# Recognizing the zinc-binding loop region of a homing endonuclease domain-containing protein

The surface this binder covers is rich in arginine and lysine. At one end, a loop and a short helix of the target form a charged, polar patch. At the other, an extended loop offers exposed backbone and a tyrosine ring. The target is the zinc-binding loop region of a homing endonuclease domain-containing protein, and its partner is a helical minibinder of 76 residues.

Target sequence: MKSKVWNKCSVNGCDRPIVNKKRQMCLSHYNKFMRHGDPLHETKKYATKEEIHRFINEAIHSDTDDCVEWPFGLCAGYAWTGSEYVHRIVATGKKSTKNAEASHLCDNKKCINPRHVMWSTKSDNIMDRVLNDTMEQRKERRNV

Starting binder: SPEEEWIEKAMDRFNFGEEDKNFLKNLWRYYLNGDYDRIKREFLKRAEEKGLVGPEEAFPDLMDDLAEAKEDYLMQ

The predicted pose of the binder on its target:
Amino acid sequence: MKSKVWNKCSVNGCDRPIVNKKRQMCLSHYNKFMRHGDPLHETKKYATKEEIHRFINEAIHSDTDDCVEWPFGLCAGYAWTGSEYVHRIVATGKKSTKNAEASHLCDNKKCINPRHVMWSTKSDNIMDRVLNDTMEQRKERRNV
Amino acid sequence: SPEEEWIEKAMDRFNFGEEDKNFLKNLWRYYLNGDYDRIKREFLKRAEEKGLVGPEEAFPDLMDDLAEAKEDYLMQ
Repeated sequence: MKSKVWNKCSVNGCDRPIVNKKRQMCLSHYNKFMRHGDPLHETKKYATKEEIHRFINEAIHSDTDDCVEWPFGLCAGYAWTGSEYVHRIVATGKKSTKNAEASHLCDNKKCINPRHVMWSTKSDNIMDRVLNDTMEQRKERRNV
Repeated sequence: SPEEEWIEKAMDRFNFGEEDKNFLKNLWRYYLNGDYDRIKREFLKRAEEKGLVGPEEAFPDLMDDLAEAKEDYLMQ
């Protein structure tokens, strides 16, 4: 009887039989590879519009200083509603121009806590790099 | 079972609930019978009724999950 090792999907940890000998993949990994260029493509979680609005509203009104992780779909690694970036919805501070960018102070792309997201411009982005170095020094002093 | 695992995954991934379990069981049967056009029509209709964001993007992901579950089913 033919060994399962010889006909096994090449994706690490997968024991399914192959359906494509050229790529050595089972059906599910082959389909992900063909659609997304990556057999390990993470399938996103889909939300209703009501859930999206409720979750965003809860985050805006939360008392926490911790990151608030987005549990739904992403675009380029950022929290995404399907039509808008969530960090642009929750960003605090003054939005000065239409070219303004919203950036994460916590460096977590999935975080939607308004306390962690600020509006900036290209000039502010240069200043933010300087301030990030200073913020690391400030964090150490605050813990004293 | 692969069917039950797929139904739980579909409820989590595509925002279906207990009221949708019979609907999902029907999609499973259609998939095993190769009636893919019917799956598409019924999924898109149900997803729109529930207000799902991006239902046409979700459909290929649904079909991938069904394919994975069928592979596991056939291995038993």

Binder helix 4 lays a row of acidic side chains along target R16, R35 and K44. The end of binder helix 1 and a binder loop spanning positions 51 to 53 meet the extended target segment from T43 to K49, which includes the tyrosine, Y46.

Nothing here is measured in a laboratory: the structures are predicted, and every effect is judged by computation. Each variant is made from the best design so far, called the baseline, and compared with it. All mutations are in the binder.

## The surface around target Y46 and R35

The first variant, D61A/D64L, is predicted to bind far worse than the starting design. Both aspartates lie in helix 4. Binder D61 rests against target T43 and Y46 and hydrogen-bonds to the tyrosine, while binder D64 forms a salt bridge with target R35. Alanine and leucine can supply neither the charge nor the side-chain hydrogen bond, and the variant has no reliably modelled placement on the target. The loss of polar partners is a likely cause, though the blame cannot be divided between the positions.

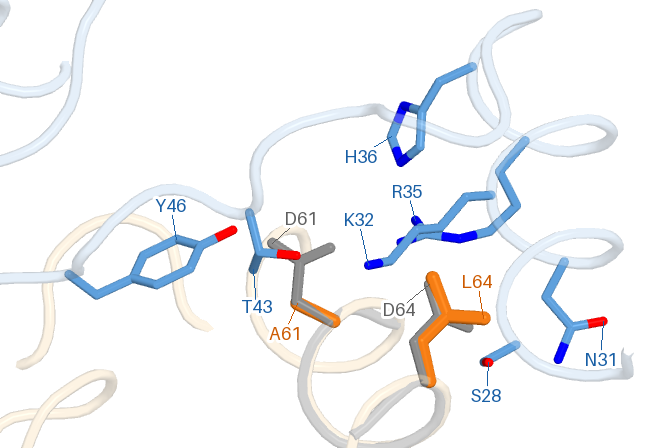
D61A/D64L overlaid on the earlier complex near target R35, T43 and Y46, with old side chains in gray, new ones in orange and target residues in blue. The close-ups each come from a single predicted structure, whose polar contacts are dashed; the text goes by what most predictions agree on, which may be fewer bonds.

With F14H/E57T, predicted affinity decreases sharply. In the baseline, F14 of binder helix 1 lies against target Y46, and E57 of helix 4 pairs with target K44 while its backbone hydrogen-bonds to Y46. Histidine is smaller and more polar than phenylalanine, and threonine has neither the reach nor the charge of glutamate. No convincing complex emerges, and either mutation could be responsible.

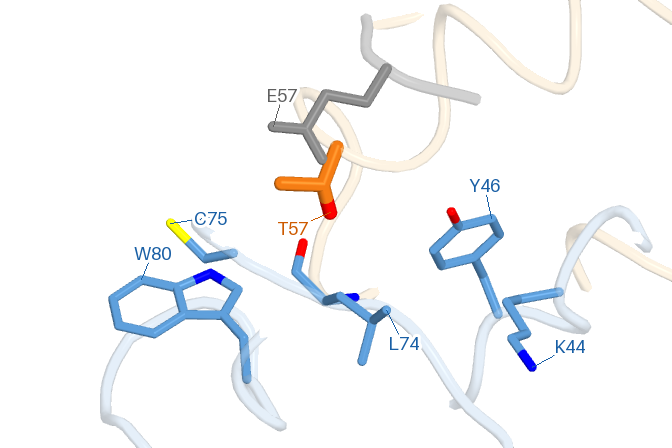
Binder E57T with target K44, Y46, L74, C75 and W80.

D61T/D64T is predicted to be severely damaging. Threonine keeps some hydrogen-bonding ability at both helix 4 positions, but it cannot replace the salt bridge from binder D64 to target R35, and its branched side chain is less suited to a helix. The binding arrangement is again uncertain. Together with D61A/D64L, this suggests that the site needs a carboxylate at one or both positions, and that polarity alone is insufficient.

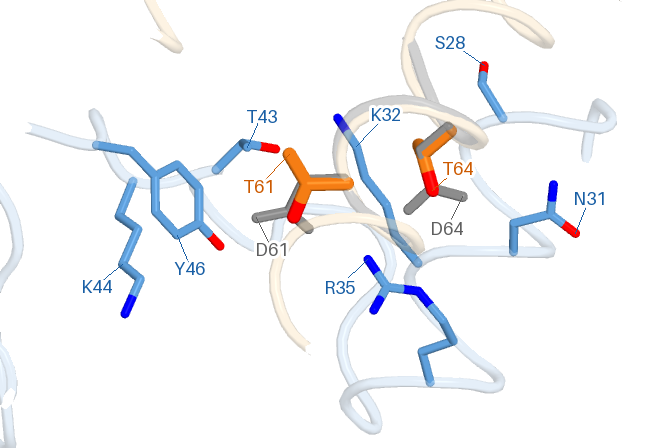
D61T/D64T superimposed on the earlier complex beside target R35, T43 and Y46.

## The binder's loops and flanking helices

N15Q leaves predicted binding essentially unchanged. Binder N15, in the loop just after helix 1, touches target T48 and hydrogen-bonds to target E51. The longer glutamine lies against both residues and redirects its hydrogen bond to the backbone of target Y46. One polar contact appears to substitute for another, and the baseline keeps its asparagine.

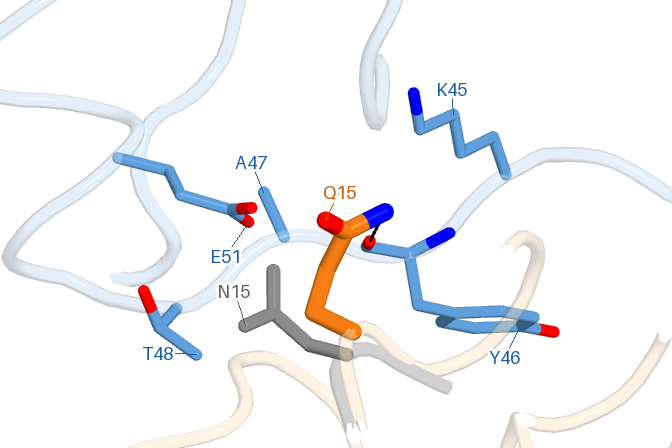
Binder N15Q beside target Y46, T48 and E51.

Predicted binding is weaker for L52F. The leucine belongs to the binder loop that runs along the target's extended segment, where it nestles against target Y46 and A47. With phenylalanine, the model no longer settles on a dependable complex. Both side chains are hydrophobic, so shape is the probable issue: a broad, rigid ring may not fit where a branched aliphatic group does.

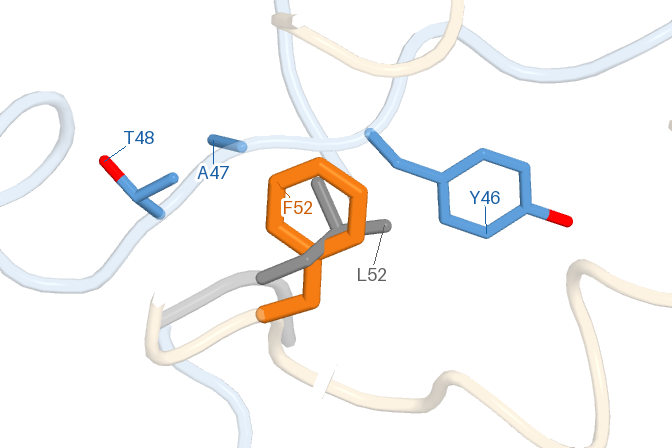
Binder L52F next to target Y46, A47 and T48.

The pair R13K/N15G is predicted to be tolerated, without a gain that would change the baseline. Binder R13, in helix 1, lies on target T43, hydrogen-bonds to its backbone, and makes a main-chain hydrogen bond with target Y46. Lysine keeps the main-chain bond and still touches and hydrogen-bonds to T43. Glycine at binder position 15 only grazes target Y46, T48 and E51, so the asparagine's hydrogen bond to E51 seems dispensable in this setting.

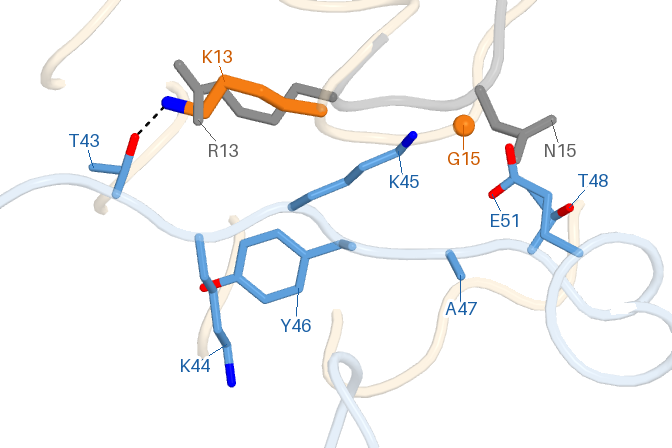
Binder R13K/N15G along the target segment from T43 to T48, with E51 nearby.

For D72H, predicted binding is reduced. Binder D72, late in helix 4, forms a salt bridge with target R16, as do binder E68 and E71. Histidine is mostly neutral at physiological pH and cannot play the same role, and the variant's position on the target becomes doubtful. The neighboring glutamates apparently do not make this aspartate redundant.

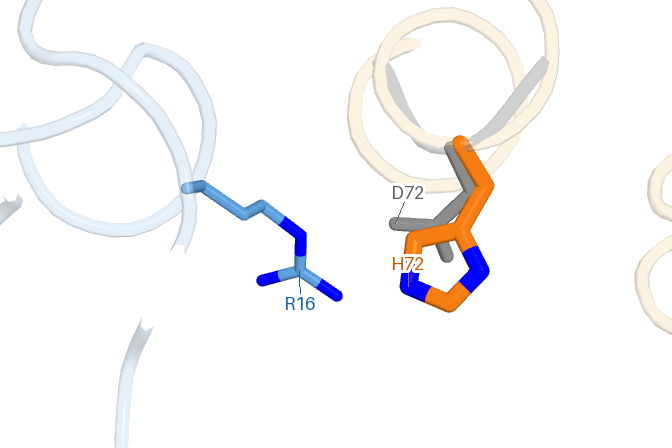
D72H overlaid on the earlier complex, facing target R16.

A58F is predicted to bind worse. The methyl group of binder A58, in helix 4, sits directly against target Y46, which binder F14, L52 and D61 also touch. Phenylalanine adds considerable bulk to this crowded spot, and no trustworthy bound structure results. A small side chain probably lets the helix approach the tyrosine closely.

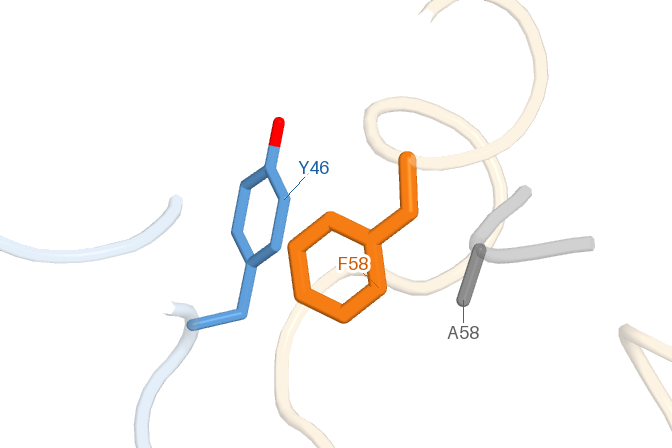
Binder A58F beside target Y46.

Predicted affinity increases with G51K/A67V, which becomes the baseline. At binder loop position 51, lysine preserves the main-chain hydrogen bond that glycine makes with target K49. In helix 4, binder A67 scarcely reaches target L27 and N31, whereas valine sits against target L27 and S28. Elsewhere, binder N15 loses its contact with target T48. Valine filling a gap beside a hydrophobic residue is a plausible source of the gain, but neither mutation is tested alone. Both are carried forward.

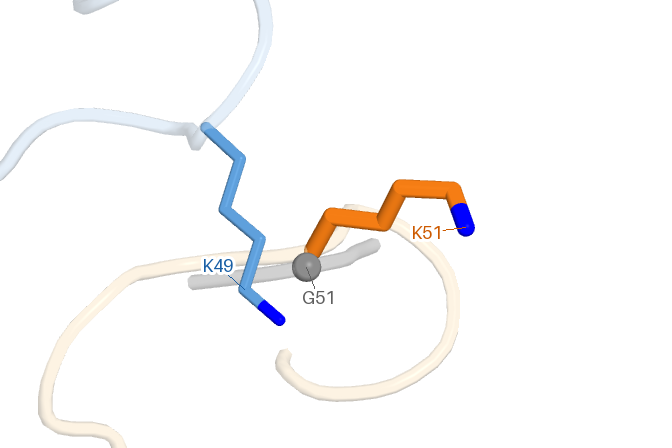
Binder G51K alongside target K49.

## Outlying positions and the contacts with target Y46

The variant E3M/M11K has weaker predicted binding than the new baseline. Both positions are in binder helix 1, and neither keeps a consistent contact with the target before or after mutation. The pair removes a negative charge and adds a positive one, but the contacts do not explain the outcome.

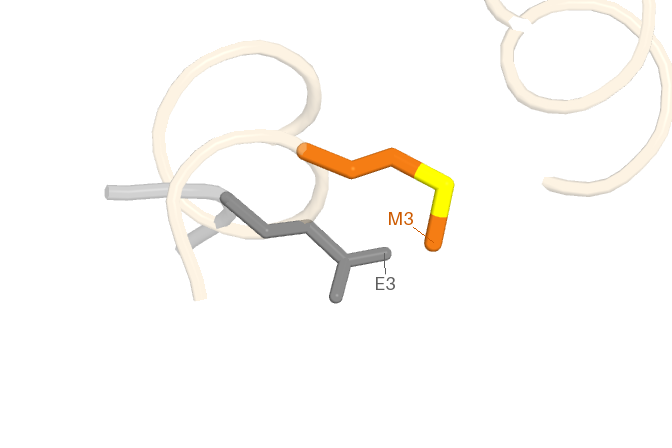
Binder E3M, with no target residue close enough to be drawn.

L52W/D61S is predicted to be highly damaging. Binder L52 in the loop and D61 in helix 4 both touch target Y46, and in this baseline D61 also forms a salt bridge with target R35. Tryptophan is much bulkier than leucine, while serine is shorter than aspartate and uncharged. The modelled complex is unreliable. Crowding and loss of charge would both fit the earlier variants at these positions, although their shares cannot be separated.

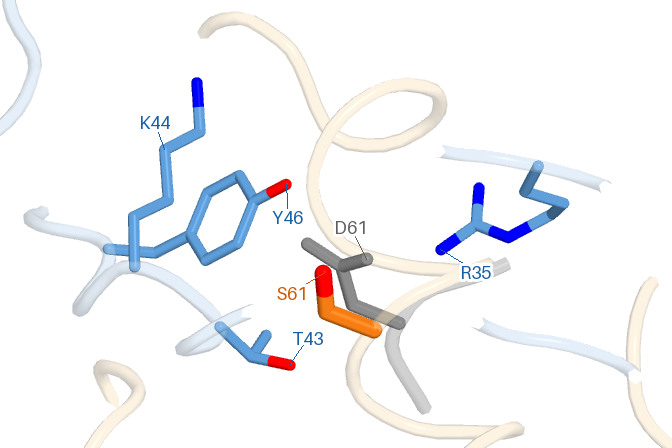
D61S placed on the earlier complex among target R35, T43, K44 and Y46.

On its own, M11K makes little difference to predicted affinity and is not retained. This helix 1 position stays clear of the target as either methionine or lysine. Binder R13 loses its hydrogen bond to the backbone of target T43, at no evident cost. The lysine alone therefore does not account for the result of E3M/M11K.

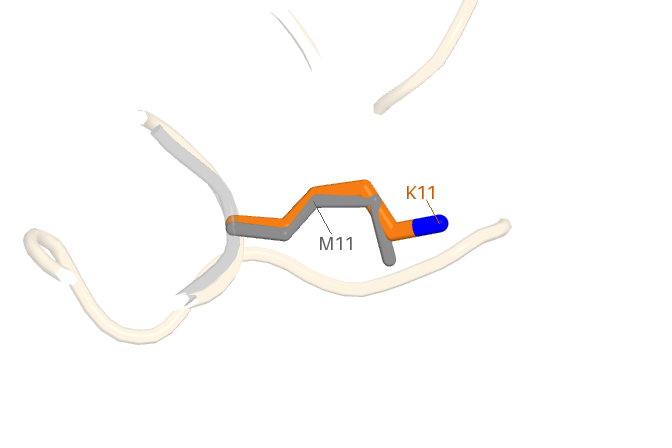
Binder M11K, with no target residue in drawing range.

E3M/I7V is predicted to bind about as well as the baseline, which stays in place. Neither helix 1 position engages the target persistently, with old or new side chains. E3M is thus tolerated alongside the slightly smaller valine. The earlier decline may depend on combining E3M with M11K, or may reflect variability in the prediction.

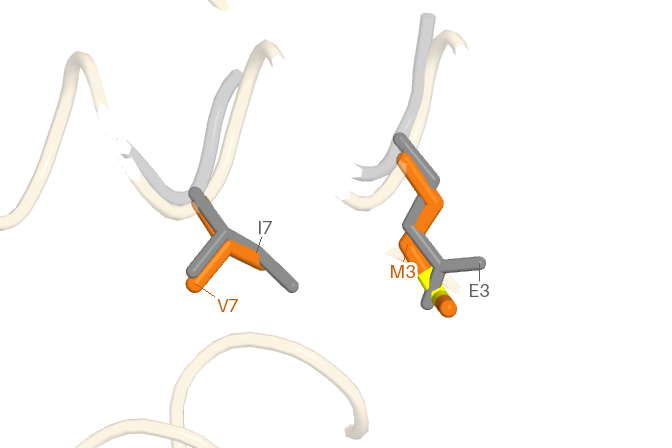
E3M/I7V with the old binder superimposed on the new complex and no target residue near enough to show.

With P55F, predicted binding is much stronger, and this variant becomes the baseline. Binder position 55 lies at the start of helix 4, and neither proline nor phenylalanine has a lasting contact with the target, so the contacts offer no explanation. Replacing proline frees the backbone from its ring constraint, and phenylalanine might pack within the binder. Either could help position the nearby loop and helix, but this is conjecture.

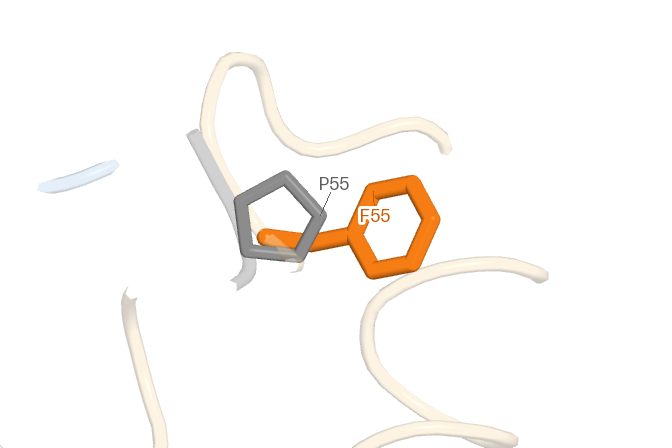
Binder P55F, with no target residue close enough to appear.

## The sites at target A47 and L27

L52A causes a large decrease in predicted affinity. Alanine in the binder loop cannot maintain leucine's contacts with target Y46 and A47, and binder R13 also loses a hydrogen bond to the backbone of target K44. This single mutation shows how much the prediction depends on the leucine. Read with L52F, it suggests a site that needs filling but has limited room.

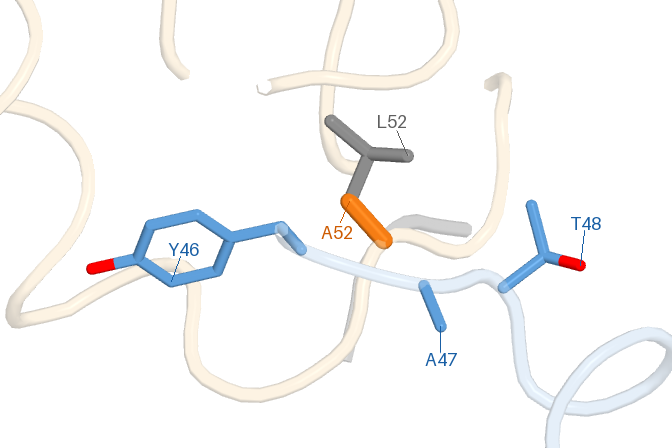
Binder L52A opposite target Y46, A47 and T48.

Predicted binding is greatly reduced for L52H/V53H. In the baseline, binder L52 touches target Y46 and A47, while V53 makes a main-chain hydrogen bond with target A47 and lies against T48, K49 and I52. The histidines instead meet a different part of the target, H52 at G82 and H53 at C75. Hydrogen bonds from binder R13 to the target K44 backbone and from binder N15 to target E51 also disappear. Polar rings seem unable to hold the loop in its original hydrophobic seat.

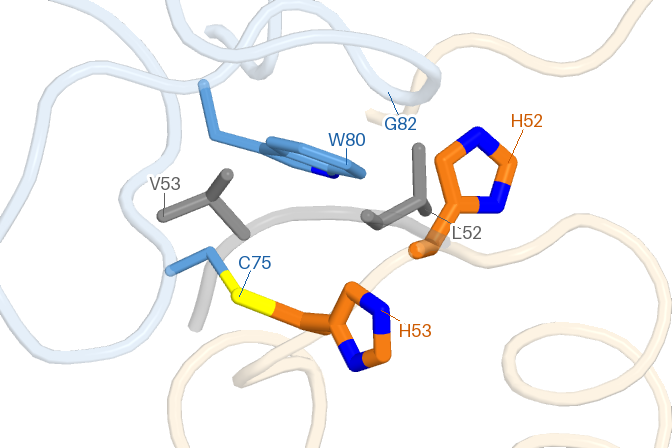
L52H/V53H near target C75, W80 and G82, with the old binder overlaid on the new complex.

V67K/E71L is predicted to bind far worse. In helix 4, lysine replaces the valine that rests on target L27 and S28, and brings its positive charge close to target R35. Binder E71 touches target R16, C26 and L27 and hydrogen-bonds to the backbone of L27 and S28 and to the S28 side chain; leucine retains only the contact with L27. Binder E68 gains a hydrogen bond to target S28, but binder D61 loses its hold on target R35 and T43, and binder R13 its bond to the T43 backbone. Repulsion and lost hydrogen bonds may both contribute.

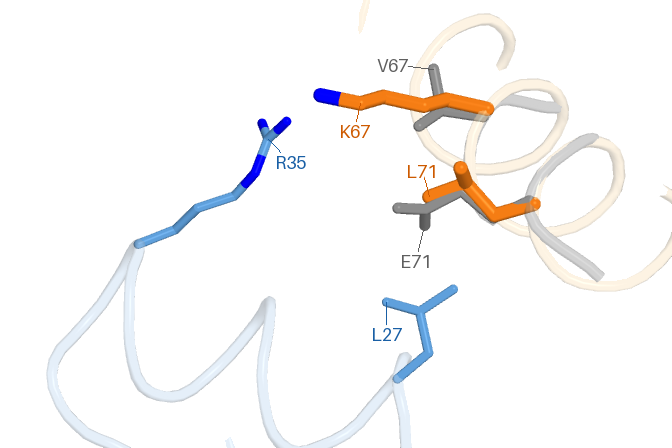
V67K/E71L beside target L27 and R35, with the old binder laid over the new complex.

By itself, E71I makes predicted binding much weaker and leaves no well-defined complex. Isoleucine in helix 4 cannot accept the hydrogen bonds that glutamate receives from target L27 and S28. Backbone NH groups near the start of a helix, as these are, lack partners within that helix and suit a carboxylate well. Covering them with a hydrophobic group is probably costly, which would also fit the variant containing E71L.

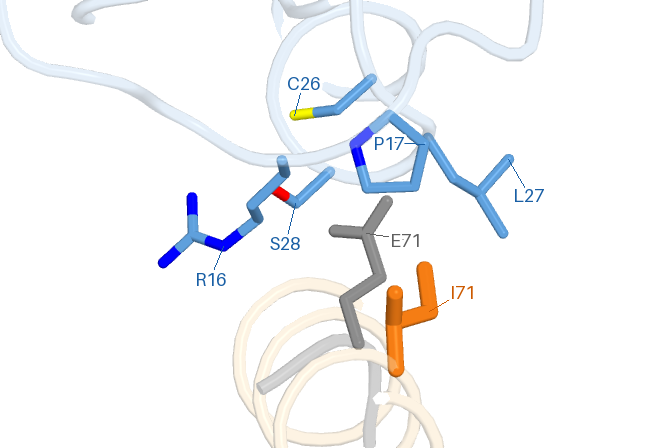
E71I superimposed on the earlier complex among target R16, P17, C26, L27 and S28.

## What the target asks of a binder

The best design carries G51K/P55F/A67V. Its interface is modelled with confidence, and its predicted binding is far stronger than that of the starting design.

Final binder: SPEEEWIEKAMDRFNFGEEDKNFLKNLWRYYLNGDYDRIKREFLKRAEEKKLVGFEEAFPDLMDDLVEAKEDYLMQ

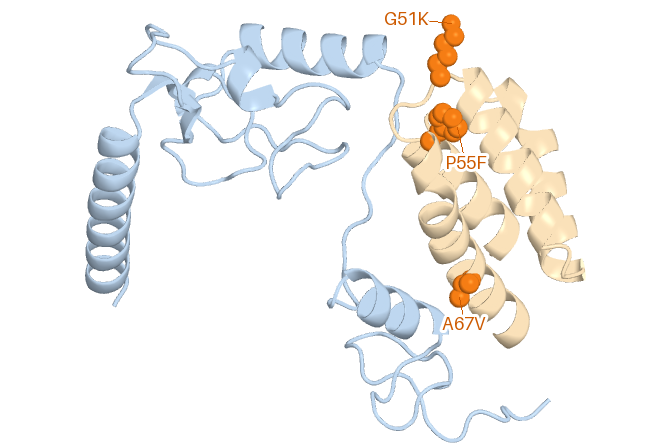
The final complex, with the target in pale blue, the binder in pale orange and the side chains that differ from the start as orange spheres.

The predictions favor an acidic face on binder helix 4: glutamate at 71 for the target's L27 and S28 backbone, aspartate at 72 for target R16, and aspartates at 61 and 64 for target R35. The evidence for 71 and 72 comes from single mutations, whereas 61 and 64 change only in combinations.

Around target Y46 and A47, they favor a close fit, with leucine at binder position 52 and a small residue at 58. Binder F14, V53 and E57 are also best kept, on the evidence of paired mutations. Valine at 67 suits target L27, though it shares its credit with lysine at 51, and phenylalanine at 55 gives a large predicted gain without a steady target contact. Binder position 15 is permissive, and 13 accepts lysine in the pairing tested.

The changes to avoid, by these predictions, are neutralizing the helix 4 carboxylates, shrinking position 52, putting aromatic rings at 52 or 58 and, less certainly, placing a positive charge near target R35.